The target was Imm1, an immunity protein from Actinomycetes, or possibly one domain of it. Its binding site combined helical surfaces rich in acidic residues, two leucines on strands, and loops offering exposed backbone, a proline and a phenylalanine.

Target sequence: MTIPMLQALEADGTPWDDPTEEQLHDLLANMTLTWRFVIVRRLDLEPADQHYMQVHLNDDLSYQLEYREGGPDKHFQACFDTRDQGPFAVEPVAEVLRDWAFGRSSWRQALPWVPFTALPQPGSRVTLP

Starting 66-residue minibinder: QTLEERVLNASDDPRTKQKLKNFVIRVSQLLELRSEEASSDEEKEEARRIYEEKLERSIEWARARQ

The two are predicted to dock like this:
């Protein structure tokens, strides 16, 4: 197969075609305040370029997640609760991303998703059209 | 042993050690950012205190996971 089903992109531009769940976990675990985001595209879904999730590491070490589901009017975000900003805060974030990427539905109830324009946006980020 | 070394040695599990290492990196970057933004010695001292508090707490969290 010459076209991947998933593609992850790191903030430095490094692409990952068809990453495993373990690789997705490690991509998030390796984010820093220099390389602040990972974006994952579902290339198996139509319309093209309208199915992605981004994880962003905020200046306070909390996470902001956003996903698009078919168009700009179907774009949502959530901030992950950061009161316990320890070394393991990435674990539930990675579970959300992996569930979304691999078509499991539990991610929809894992966070209080709101329309994308409802919350202030993080700084340095890549926005797909 | 430095505080950073104590954090990295808080667990023998390789995946946990990697998460602790990444946490030290992130908290160190936050300290650097806040220190550069600080307008007084008091603000720099507060940034350092928060850094140390986060690292001390991470040791407790690593122990609790074992």
């Amino acid at each position: 197969m010459t076209i991947p089903m998933l593609q992850a992109l790191e903030a430095d531009g490094t692409p990952w075609d068809d990453p495993t769940e373990e690789q997705l976990h490690d991509l998030l675990a390796n984010m820093t305040l220099t390389w602040r985001f990972v974006i994952v595209r579902r290339l198996d879904l139509e319309p093209a370029d309208q199915h992605y999730m981004q994880v962003h590491l905020n200046d306070d070490l909390s996470y902001q997640l956003e996903y698009r589901e078919g168009g700009p009017d179907k774009h949502f975000q959530a901030c992950f609760d950061t009161r316990d900003q320890g070394p393991f805060a990435v674990e539930p974030v990675a579970e959300v991303l992996r569930d979304w990427a691999f078509g499991r539905s539990s991610w929809r109830q894992a966070l209080p998703w709101v329309p994308f324009t409802a919350l202030p946006q993080p700084g340095s980020r890549v926005t797909l059209p | 042993q430095t505080l950073e070394e104590r954090v990295l040695n808080a667990s023998d599990d390789p995946r946990t050690k990697q998460k602790l290492k990444n946490f030290v990196i992130r908290v160190s970057q936050l300290l650097e950012l806040r220190s550069e933004e600080a307008s007084s010695d008091e603000e720099k001292e507060e940034a350092r205190r928060i850094y140390e508090e986060k690292l001390e707490r991470s040791i407790e969290w690593a122990r609790a996971r074992q």

All structures and binding effects described here were computed, and none was tested by experiment.

The binder's second helix supplied most of the starting interface, running from the target's E22 and D26, past its P87 and F88, to its L57 and L61. The third helix covered the target loop around P87. Each variant carried a single replacement and was compared with the baseline, the best design up to that point.

Changing A to E at position 62, on the binder's third helix, was computed to be unfavorable. Both side chains only grazed the target's F88, but polar contacts elsewhere disappeared, including the salt bridge from binder R15 to target D26. An added negative charge may have suited this acidic site poorly.

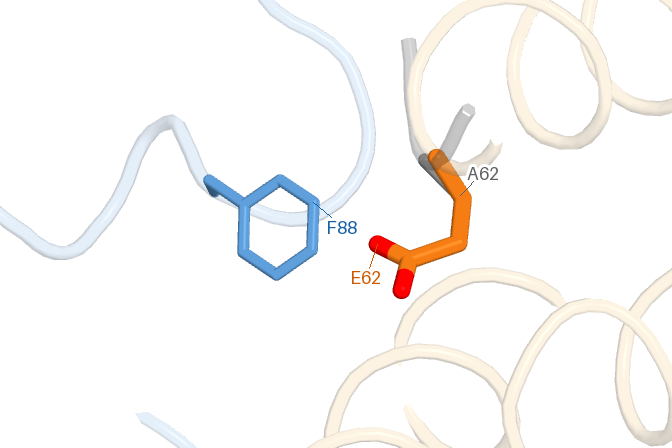
A to E at position 62 near target F88, with the old side chain gray, the new one orange and target residues blue. In every panel, a dashed line is a polar contact in that particular model; the text follows the consensus of the predictions, so the two can differ.

With R to L at position 15, on the second helix, predicted affinity fell sharply. Arginine had formed salt bridges with the target's E22 and D26 and a hydrogen bond to its H25, none of which a leucine side chain can make. The variant could not be placed reliably on the target, so its contacts were unknown.

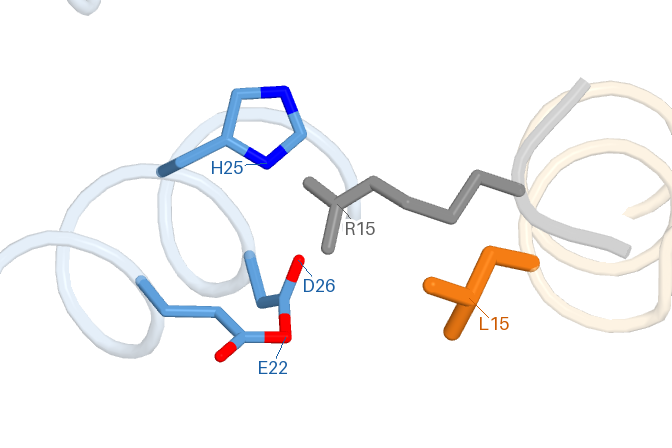
R to L at position 15, with target E22, H25 and D26.

The variant with K to Y at position 19, a turn further along, was predicted to bind more tightly. Lysine had hydrogen-bonded to the target's H25, rested against F88 and paired with the charge of E91. Tyrosine gave up that salt bridge but hydrogen-bonded to both H25 and E91, and extended the packing to target P87 and V90. A ring with a polar tip apparently suited this mixed surface, and Y19 joined the baseline.

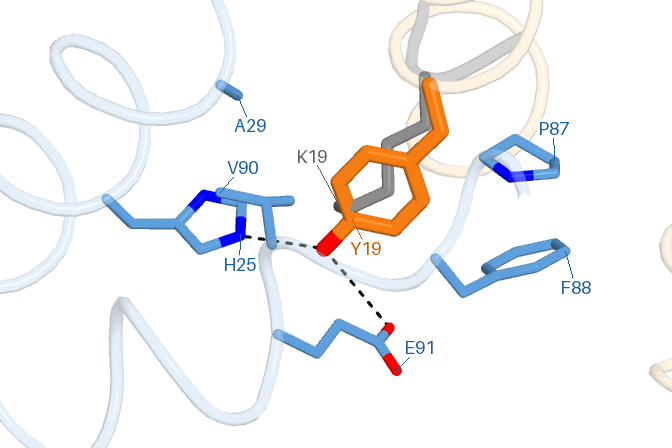
K to Y at position 19, with target H25, P87, F88, V90 and E91.

Next door, Q to K at position 18 was expected to give a weaker binder. A hydrogen bond to the target's D26 became a salt bridge, while binder R15 lost its packing against target H25. Lysine may have competed with R15, which already paired with D26.

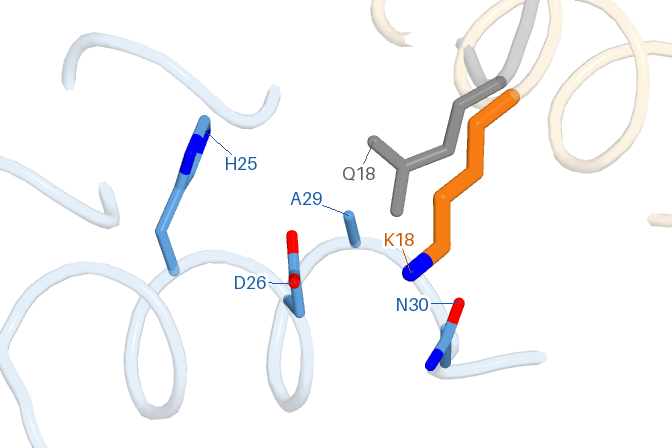
Q to K at position 18, near target H25, D26, A29 and N30.

Replacing F with L at position 23, in the middle of the second helix, was computed to be strongly unfavorable. Phenylalanine had lain across the target's G86 and P87, whereas leucine reached only P87. Binder W61 also lost touch with target Q85 and G86, suggesting that the flat ring helped seat both helices on this loop.

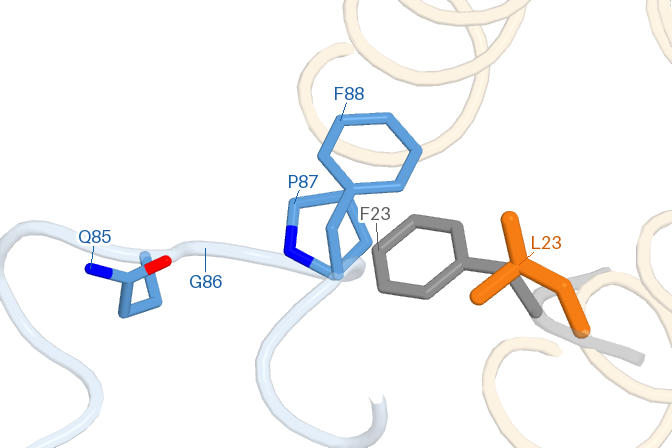
F to L at position 23, beside the target stretch from Q85 to F88.

Predicted affinity fell with Q to H at position 29, late in the second helix. Glutamine had hydrogen-bonded to the target's T34 and to the backbone of its L33. Histidine still lay against that leucine but made neither bond, probably because its rigid ring could not match the amide's reach and geometry.

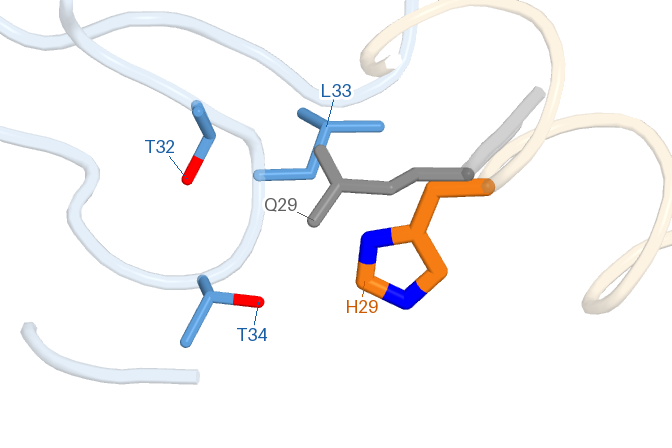
Q to H at position 29, with target T32, L33 and T34.

A variant carrying A to Y at position 62 was predicted to bind much more weakly. Tyrosine packed against the target's F88, which alanine had hardly reached, but binder R15, Q18 and Y19 each lost a contact. Making room for the ring may have shifted the second helix.

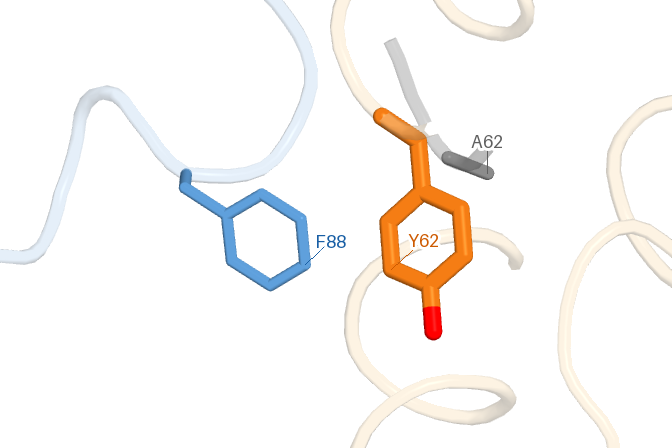
A to Y at position 62, next to target F88.

V to G at position 27, on the second helix, left predicted affinity about the same. Valine had only brushed the target's L61, and glycine made no lasting contact, so this side chain seemed to contribute little to the interface. The baseline kept valine.

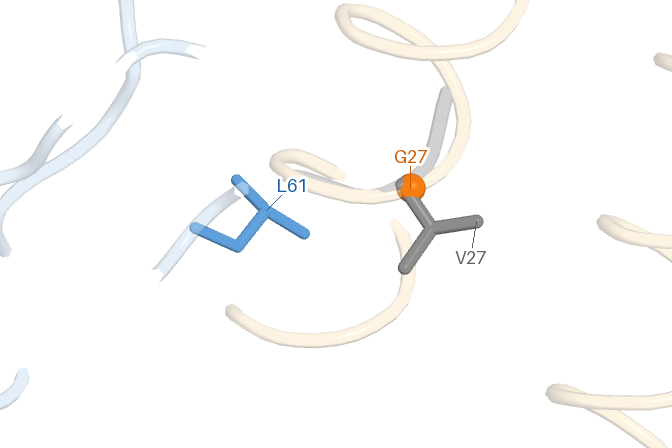
V to G at position 27, near target L61.

Replacing R with T at position 15 was computed to be unfavorable. Short, uncharged threonine had no persistent contact with the target, where arginine had paired with E22 and D26 and leaned on H25. Together with the leucine result, this suggested that the acidic patch called for a long, positive side chain.

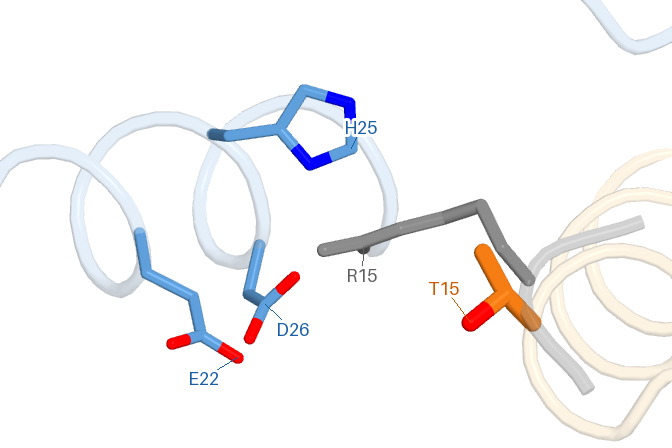
R to T at position 15, with target E22, H25 and D26.

With Y to E at position 19, the design was expected to be a weaker binder. Glutamate kept only the packing on the target's F88 and lost the hydrogen bonds to H25 and E91. It also brought a negative charge close to E91, a likely source of repulsion.

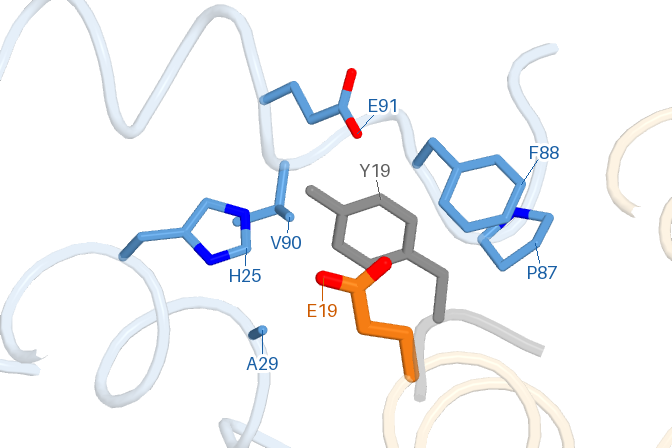
Y to E at position 19, among target H25, P87, F88, V90 and E91.

N to R at position 22, on the second helix, was computed to be roughly neutral. Arginine kept the hydrogen bond to the target's N30 and added packing there, but dropped the bond to the backbone of target A29. Binder R26 also lost some hydrogen bonding. Gains and losses may have canceled, and asparagine stayed.

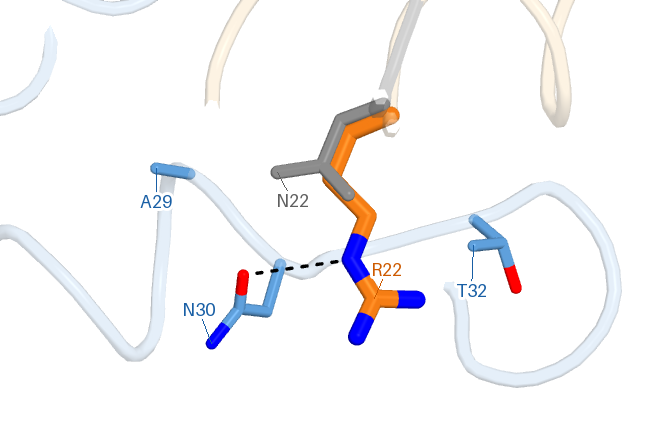
N to R at position 22, with target A29, N30 and T32.

Predicted affinity fell steeply on changing Y to F at position 19. The ring still touched the target's H25, F88 and E91, but removing the hydroxyl ended the hydrogen bonds, and the packing on P87 and V90 went too. The hydroxyl probably held the ring in place, although the contacts did not explain why phenylalanine fared even worse than glutamate.

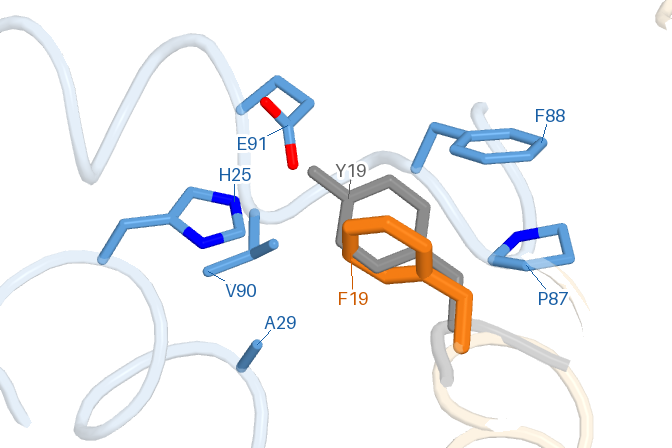
Y to F at position 19, among target H25, P87, F88, V90 and E91.

The Q to H variant at position 18 was predicted to bind more weakly. Its hydrogen bond moved from the target's D26 to N30, and binder I25 gained contact with target T32. These changes offered no clear reason for the decline.

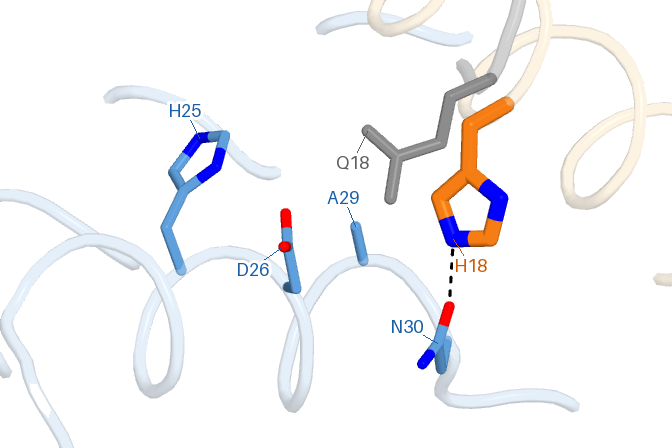
Q to H at position 18, near target H25, D26, A29 and N30.

With R to M at position 26, on the second helix, predicted affinity rose. Arginine had hydrogen-bonded to the target's Y63 and its backbone at L28, A29 and M31, while lying against its L57 and L61. Methionine made none of those bonds, but kept both leucine contacts and added target T32. Binder N22 meanwhile traded its bond to target N30 for one to the M31 backbone. A flexible, nonpolar side chain plausibly avoided the cost of burying a charge beside the leucines. M26 was carried forward with Y19.

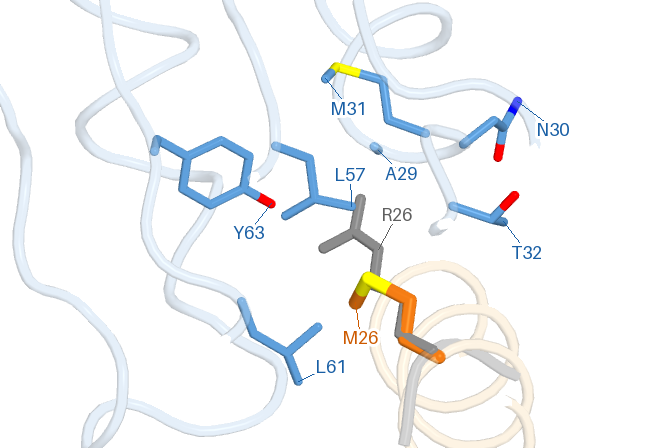
R to M at position 26, with target M31, T32, L57, L61 and Y63.

On this baseline, A to F at position 62 was computed to be highly unfavorable. The ring gained packing on the target's F88, but binder Q18 lost its hydrogen bonds to target D26 and N30. As with glutamate and tyrosine, a larger residue here seemed to disturb contacts on the second helix.

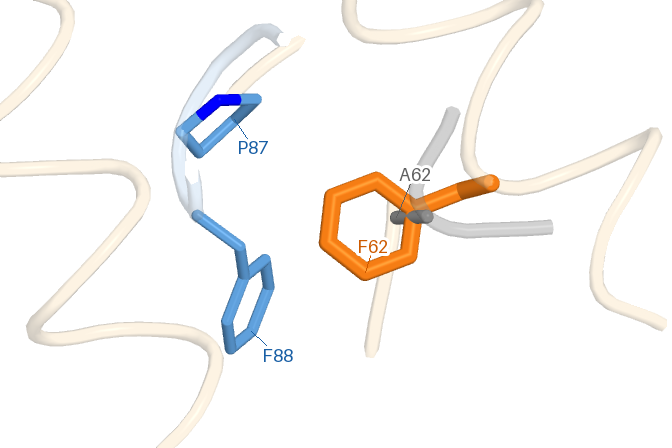
A to F at position 62, beside target P87 and F88.

Changing R to Y at position 65, near the end of the third helix, was expected to yield a weaker binder. Both residues packed against the target's F88, but tyrosine could not keep the salt bridge to its E91. That loss probably contributed, along with the disappearance of binder Q18's hydrogen bonds.

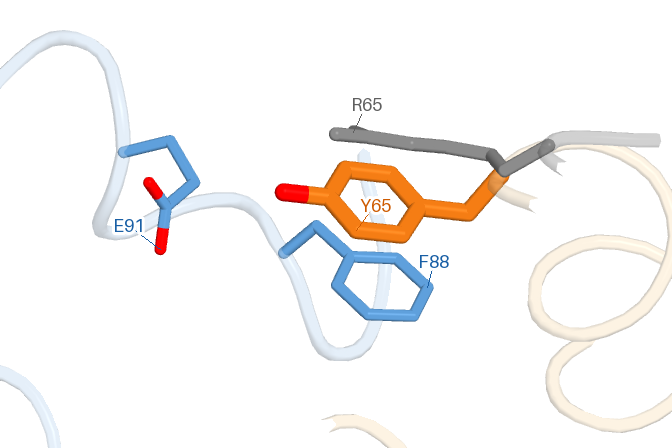
R to Y at position 65, with target F88 and E91.

The variant with W to L at position 61, also on the third helix, was predicted to bind more tightly. Tryptophan had spread over the target from D84 to F88, whereas leucine touched only Q85 and F88. The smaller side chain may have let the loop settle more easily, though the contacts alone did not account for the gain. This replacement entered the baseline.

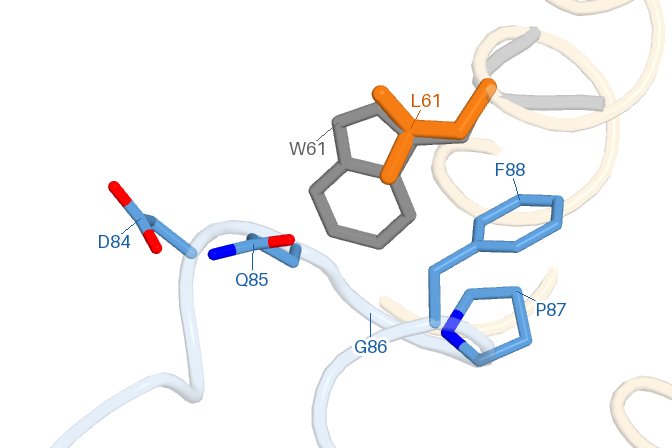
W to L at position 61, along the target stretch from D84 to F88.

Q to R at position 18 made little difference to predicted affinity. Glutamine's hydrogen bond to the target's N30 vanished, arginine found no stable partner, and binder R15 lost its salt bridge to target D26. Why those losses cost so little was unclear, and glutamine was retained.

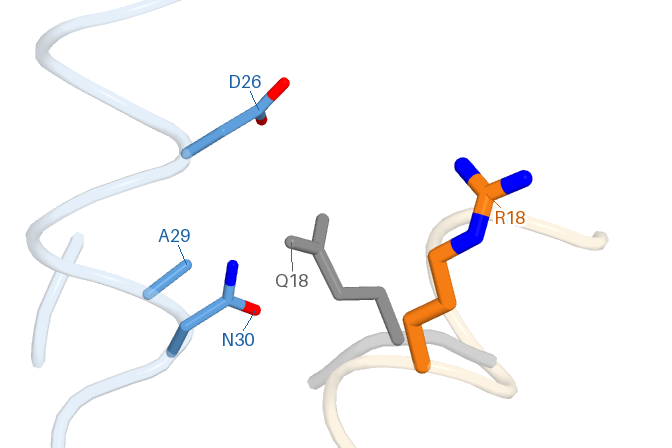
Q to R at position 18, near target D26, A29 and N30.

The best design overall combined K to Y at position 19, R to M at position 26 and W to L at position 61. It was predicted to bind far more tightly than the start, and its interface was modeled with confidence.

Final sequence: QTLEERVLNASDDPRTKQYLKNFVIMVSQLLELRSEEASSDEEKEEARRIYEEKLERSIELARARQ

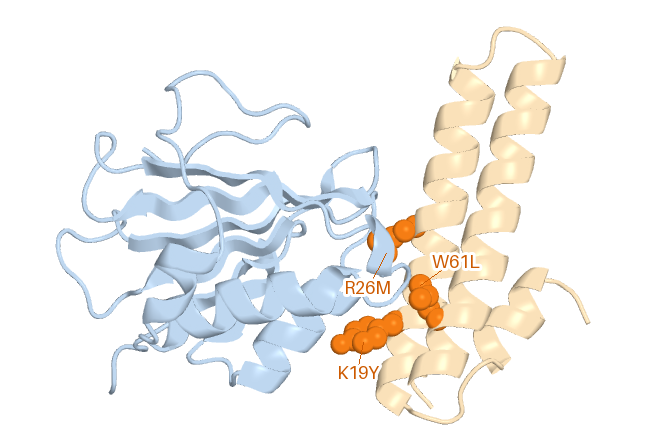
The final complex, with the target pale blue, the binder pale orange and the side chains that differ from the start as orange spheres.

Against Imm1, the predictions favored a second helix whose chemistry changed with the surface beneath it. That meant a long, positive R15 at the acidic patch, Y19 with both ring and hydroxyl between target H25 and E91, and a flat F23 over target G86 and P87. Further along, they favored nonpolar M26 against the strand leucines and the amide of Q29 beside target L33 and T34. On the third helix, they preferred leucine to tryptophan at 61, a small alanine at 62, and arginine at 65 to pair with target E91.

Binder positions 22 and 27 tolerated the replacements tried, and nothing tried at 18 improved on glutamine. The predictions argued against removing the charge at 15 or 65, trimming the ring at 23 or the hydroxyl at 19, placing an acid at 19 or histidine at 29, and enlarging position 62, even when the extra bulk made a new contact.